The target is a lectin from Moorena.

Target sequence: MLNKEKTTSNSEFSLVDEEQLFTELTSEEAAVIEGGLTLKLYSIKALNANADWGRFNRDDTYIRVNGRTVWGVHKMKTGQTRHINKFVDFNNSANIQLFDRDLGTDDFMGGFTVRKPTGRKLRGFAWGSGSTYALIYEVV

Starting binder: SEARLEAMERQFVEMMYRLMELGLVGENGGIEMIFDADPSDEEQDRFMERMTRRAERMIEEHKRRNQ

Folding the sequences together gives this model.
Amino acid sequence: MLNKEKTTSNSEFSLVDEEQLFTELTSEEAAVIEGGLTLKLYSIKALNANADWGRFNRDDTYIRVNGRTVWGVHKMKTGQTRHINKFVDFNNSANIQLFDRDLGTDDFMGGFTVRKPTGRKLRGFAWGSGSTYALIYEVV
Amino acid sequence: SEARLEAMERQFVEMMYRLMELGLVGENGGIEMIFDADPSDEEQDRFMERMTRRAERMIEEHKRRNQ
Repeated sequence: MLNKEKTTSNSEFSLVDEEQLFTELTSEEAAVIEGGLTLKLYSIKALNANADWGRFNRDDTYIRVNGRTVWGVHKMKTGQTRHINKFVDFNNSANIQLFDRDLGTDDFMGGFTVRKPTGRKLRGFAWGSGSTYALIYEVV
Repeated sequence: SEARLEAMERQFVEMMYRLMELGLVGENGGIEMIFDADPSDEEQDRFMERMTRRAERMIEEHKRRNQ
């Protein structure tokens, strides 16, 4: 029934009579309405926090999701794990970004985007500005 | 084990920085499709094998483009 041509096809196709079209649209809208997702950020580990010269190999790390800070500034040293325990609701995607708080402009330390339920806790990696982090998360 | 996971994580970091030195990986990035939060030894080995093969492909493609 669902085929990939509908996904890749433009609106110029004459697909179905009106009854079938209404049924298909209603099903998709119901799925979207029910489809809100939650990003669960559990913990973060500094695999390498050598970005801050003169600060004992330490980052002042914070996390933004979709442009909003969800975990405030925390000191992170190489090998250190900190609990996050923050849950963030989203609809289409959650863009996770890690930053180092600095004098002047903060440094971006990478990130990734999640879009679908993960079914379990996963370990993701982010890197940037000389630092590398592991993030334990789940999407439900 | 914790010790094995830490060793794997160090290997991953070393690989990423070497690729950055070659200009094959951006200075900022991330990987969302990873293994279990508490991966088995086999999952860890499979991950490192995949990432190593990916790195080898990137290096080979870079050489062809610069020849």

Every structure and binding outcome here is computed; none has been measured.

The first round is E9R. On the binder's first helix, E9 forms salt bridges with target K45 and R123 and rests against L47. If E9R is introduced, binding is predicted to weaken sharply. The variant cannot be placed reliably on the target, probably because a positive charge now faces two others. The starting binder remains the template, the best design so far.

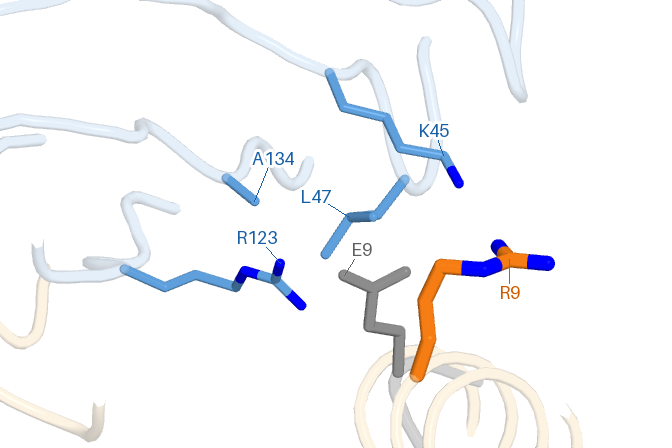
E9R near target K45, L47, R123 and A134, with the old side chain gray, the new one orange and target residues blue. Here and below, any dashes link polar atoms that lie close in one sampled model; the discussion ignores those that don't recur across predictions.

Next is A37V. Binder loop residue A37 makes backbone hydrogen bonds to target K121 and R123 and nestles against K121, L122 and I136. Engineered into the template, A37V loosens predicted binding. Valine loses the K121 backbone bond and the L122 contact, suggesting that its branched side chain keeps the loop from seating closely.

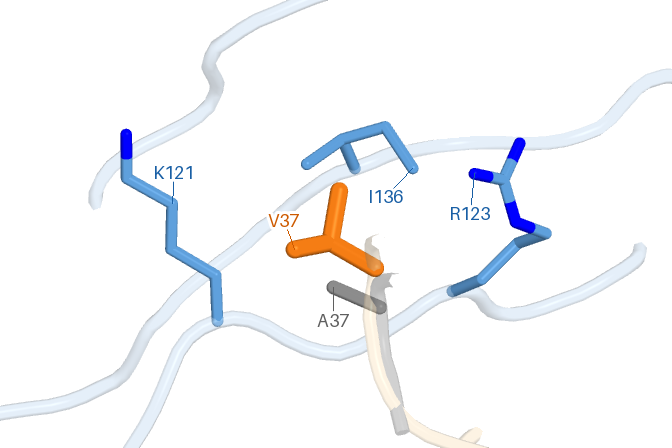
A37V beside target K121, R123 and I136, with the old binder laid onto the new pose.

M20Y/A37L changes that alanine along with M20, a first-helix residue lying against target W127. Predicted binding by this variant trails the template's. The pose shifts, Y20 meets target W53 instead, and L37 loses the same contacts that valine did. Crowding at position 37 is again plausible, though either edit could be responsible.

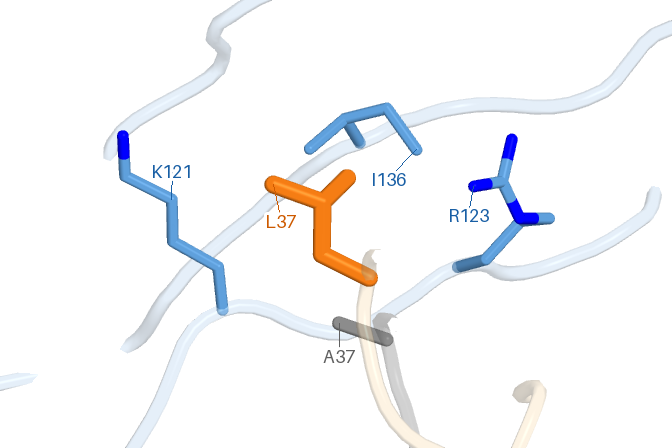
A37L beside target K121, R123 and I136, with the old binder overlaid on the new pose.

E32P replaces a binder loop glutamate that leans on target F112. Checked in silico, it looks like an upgrade and becomes the template. Proline keeps the F112 contact and gains a backbone hydrogen bond to target Y137. In the shifted pose, binder I34 also pairs with the backbone of target R123, and binder D36 settles against R120. Proline's restricted backbone may hold this loop in a shape that aligns the neighboring strand.

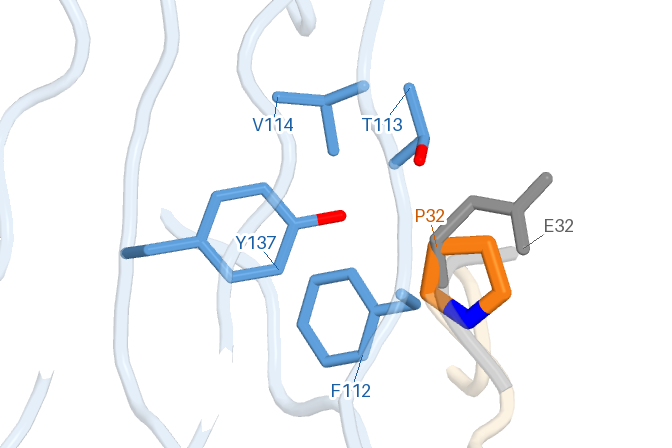
E32P with target F112, T113, V114 and Y137.

In Y17K/F35E, two binder aromatics become charged. Y17, on the first helix, hydrogen-bonds to target N48, T132 and the G130 backbone, while F35, on the second strand, lies against target R123 and pairs with its backbone. The computed verdict is an impaired binder. K17 only grazes N48, E35 hardly reaches target L122 and R123, and the binder shifts, losing contacts elsewhere. Disrupted strand pairing could explain it, but this round cannot separate the edits.

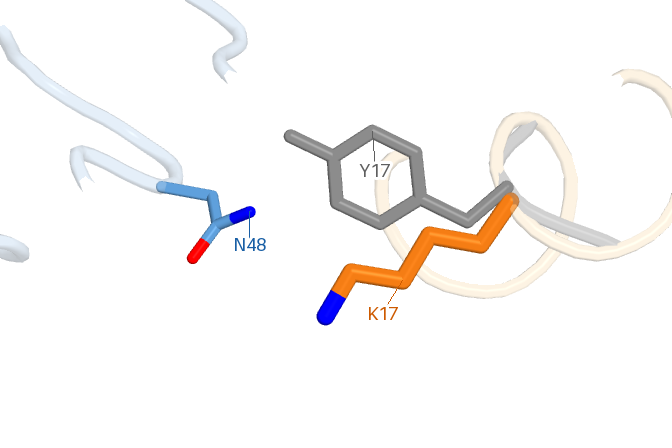
Y17K near target N48, with the old binder superimposed on the new pose.

Y17K now comes alone, replacing the tyrosine that bonds to target N48, T132 and G130. If it is introduced, binding is expected to stay about the same, so the template is unchanged. The pose shifts and lysine just brushes N48. Those hydrogen bonds apparently add little, perhaps because water can replace them, which points to F35E as the likelier cause of the previous loss.

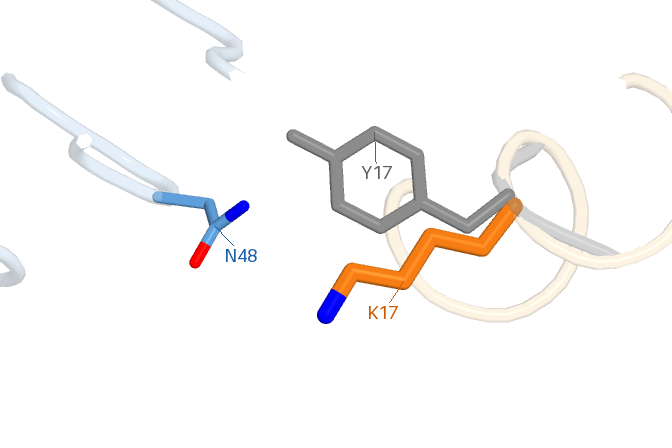
Y17K and target N48, with the old binder laid onto the new pose.

M16Q/Y17A replaces the same tyrosine and its helix neighbor M16, which sits against target W127. Built into the template, the pair loosens modelled binding. Q16 scarcely touches W127, A17 has no lasting contact, and binder V25 leaves W127 as the pose moves. Since the tyrosine seems dispensable, a polar amide beside the indole ring is the likelier problem, although neither edit is tested alone.

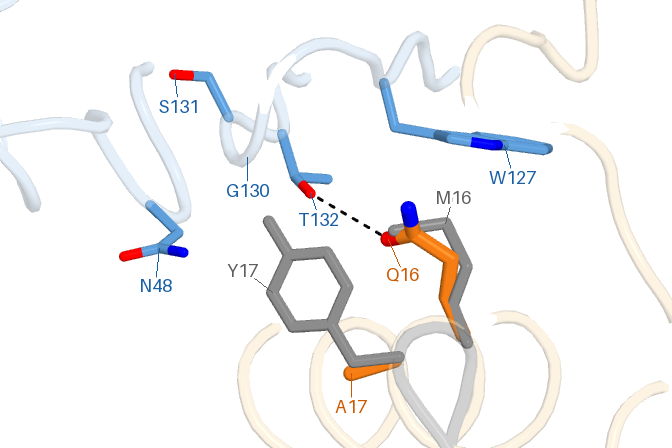
M16Q/Y17A with target N48, W127, G130, S131 and T132.

G26P alters a binder loop glycine whose backbone hydrogen-bonds to target W127. Predicted binding surpasses the template's, and G26P is carried forward with E32P. The hydrogen bond persists and binder V25 loses its W127 contact, so the contacts do not explain the gain. Replacing flexible glycine with proline may reduce the cost of ordering the loop.

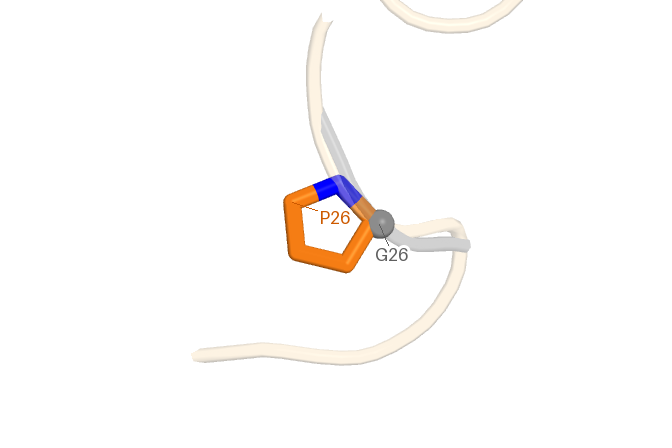
G26P, with no target residue near enough to draw.

F12E puts an acid on the first helix, where binder F12 meets target F125. In silico, this looks like a downgrade. E12 still reaches F125, but the pose shifts: binder M16 picks up target F125 and T132, while M20 loses W127. A carboxylate is probably a poor partner for this aromatic surface, since burying it means stripping away water.

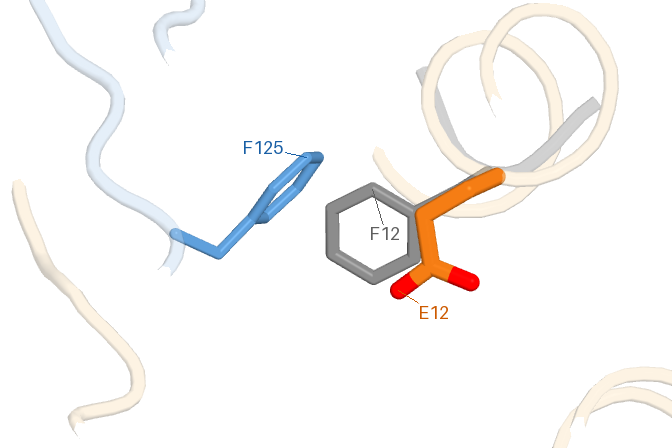
F12E next to target F125.

M20R replaces the binder methionine that rests on target W127. The predicted verdict is an equivalent binder, and the edit is set aside. Arginine only skims target G130, so methionine's contact with the tryptophan seems to contribute little.

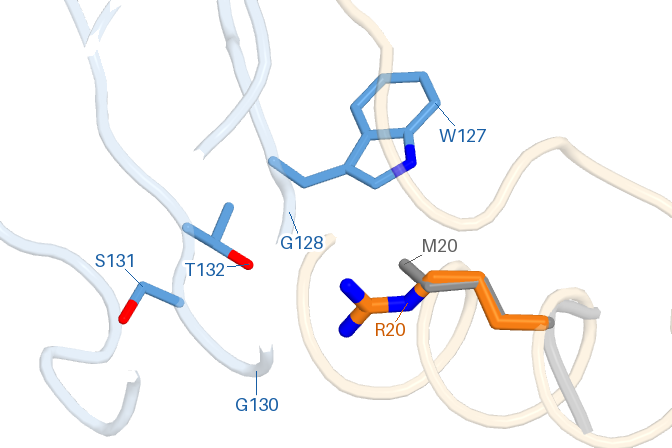
M20R with target W127, G128, G130, S131 and T132, the old binder overlaid on the new pose.

The next round is L5Q/I34R. Binder L5, on the first helix, just grazes target R123. I34, on the second strand, pairs with the R123 backbone and lies along R123, G124 and F125. With both edits introduced, binding is predicted to weaken. Q5 gains a hydrogen bond to R123, but R34 has only glancing contact with target R120 and L122, and binder E9 loses its R123 salt bridge in the shifted pose. An arginine among the target's basic residues is the natural suspect, though it is not isolated.

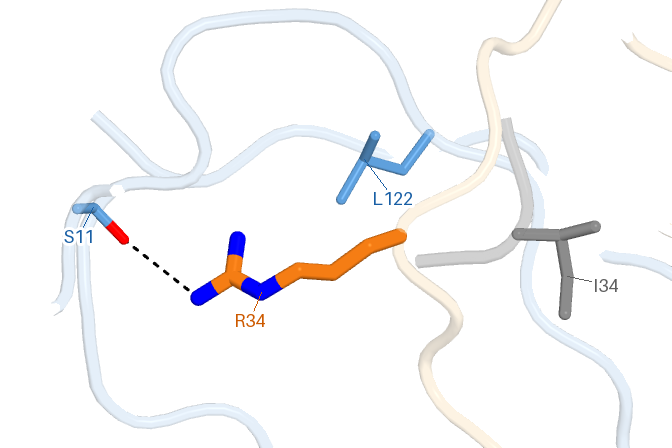
I34R near target S11 and L122, with the old binder laid onto the new pose.

Y17K returns on the template with both prolines, where binder Y17 hydrogen-bonds to target N48, T132 and the backbones of G130 and S131. The edit preserves predicted binding and is not kept. Lysine again makes only faint contact with N48, a reminder that a well-connected polar residue need not add much stability.

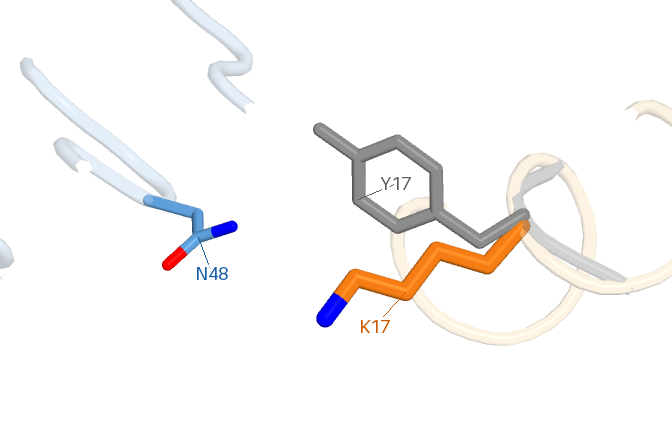
Y17K beside target N48, with the old binder superimposed on the new pose.

Y17H/G29K changes that tyrosine together with G29, which pairs the binder's first strand with the backbones of target G111 and W127. Modelled binding falls behind the template's. H17 lightly touches target N48, G130 and T132, while K29 keeps both backbone bonds and adds contact with W127. The contacts give no clear cause. A side chain at 29 may strain a site suited to glycine, but histidine could also contribute.

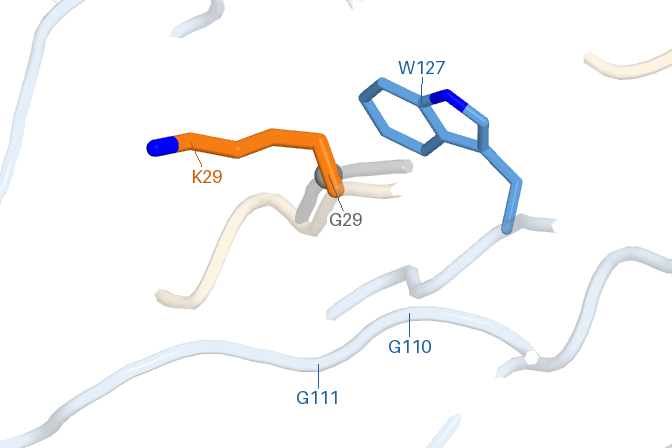
G29K with target G110, G111 and W127, the old binder overlaid on the new pose.

M20R/Q44I edits binder M20, which lies against target W127, and Q44, a second-helix residue with no steady target contact. Checked computationally, the pair looks like an upgrade, and both edits join the template. R20 rests on W127, and I44 still has no steady partner. Elsewhere, binder L5, M8 and F12 gain contacts with target R123, F125 and T132, respectively. Because M20R alone was neutral, Q44I seems to matter, either itself or in combination, perhaps by changing how the helices settle.

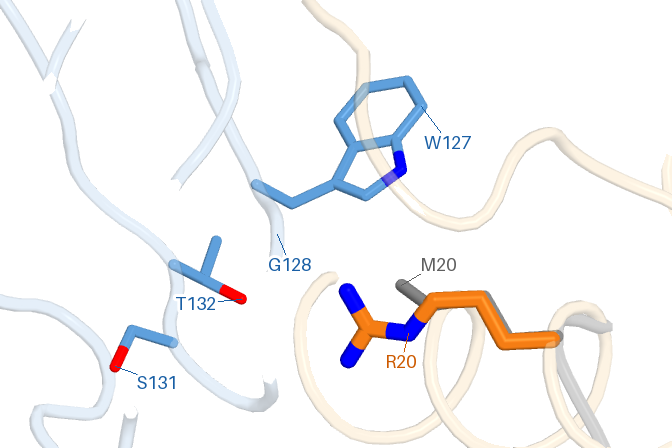
M20R with target W127, G128, S131 and T132, the old binder laid onto the new pose.

M16L swaps another binder methionine that contacts target W127. If it is introduced, predicted binding stays about level, and the template keeps M16. Leucine touches the same ring, suggesting that either nonpolar side chain will serve.

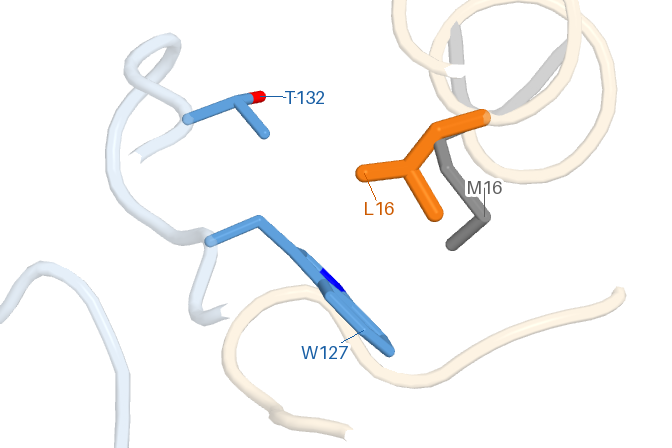
M16L beside target W127 and T132.

E2I sits near the binder's N terminus, where E2 has no persistent target contact. Engineered into the template, it leaves predicted binding much as it was and is not retained. I2 likewise has no stable partner, which probably explains the indifference, although binder E6 gains a salt bridge to target K45.

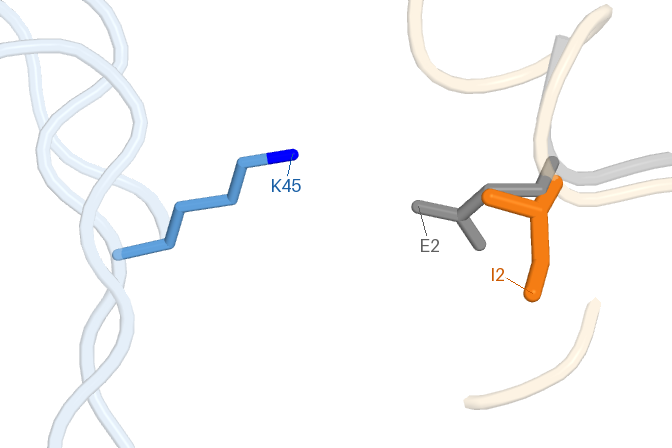
E2I with target K45.

I31V shortens a first-strand binder residue that touches target F22 and W127 and pairs with the F125 backbone. Computed binding trails that of the template. Valine keeps the backbone pairing and the W127 contact but loses F22, and the pose shifts, bringing binder V25 against target F13. Isoleucine's extra carbon likely helps fill this hydrophobic pocket.

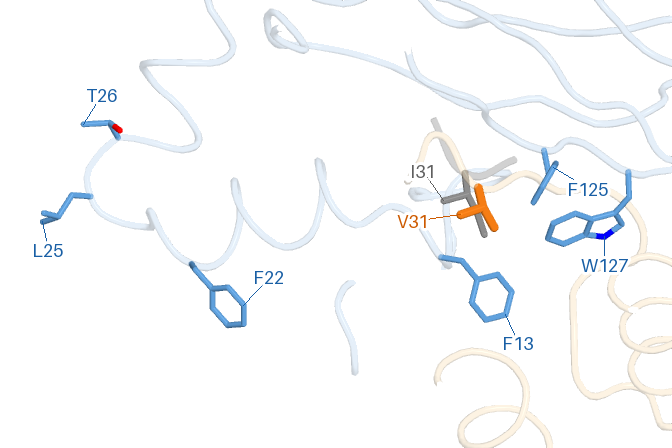
I31V among target F13, F22, L25, T26, F125 and W127.

F12M/F35Y edits two binder phenylalanines. F12 contacts target F125, W127 and T132, and F35 lies against R123 and pairs with its backbone. In silico, the variant looks like a downgrade. M12 retains only F125, Y35 loses the backbone pairing and merely brushes target K121, L122 and R123, and binder F47 comes away from F125. Reduced aromatic packing, a loosened strand or both could be responsible.

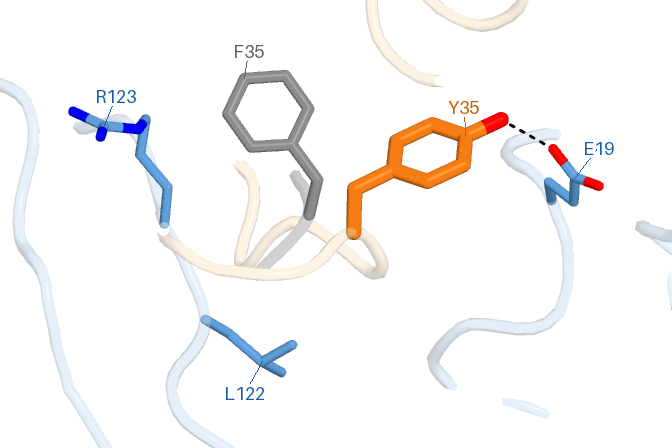
F35Y near target E19, L122 and R123.

The best design overall is M20R/G26P/E32P/Q44I. Its interface is modelled with confidence, and it is predicted to bind far better than the start.

Final binder: SEARLEAMERQFVEMMYRLRELGLVPENGGIPMIFDADPSDEEIDRFMERMTRRAERMIEEHKRRNQ

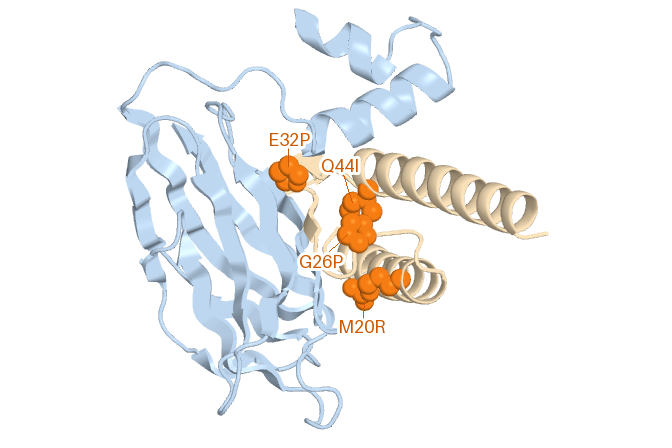
The final complex, with the target pale blue, the binder pale orange and side chains that differ from the start as orange spheres.

For this target, the predictions favor backbone pairing supported by nonpolar packing. Binder G29, G30, I31, I34, F35 and A37 pair with the target backbone at G111 and along K121 to W127. Around target F125 and W127, the preferred binder residues are phenylalanine at 12, methionine or leucine at 16, and isoleucine at 31, which also reaches target F22. Position 9 is best left acidic to meet target K45 and R123, and position 37 small. Prolines are favored at loop positions 26 and 32, probably for their rigidity. Binder position 17 tolerates lysine and 20 tolerates arginine, with a predicted gain when I44 accompanies R20.

The predictions argue most strongly against reversing the charge at binder position 9, and also against an acid at 12, a shorter side chain at 31 or added bulk at 37. Keeping G29, I34 and F35 and avoiding a polar residue at 16 also looks prudent, though that advice rests on paired edits.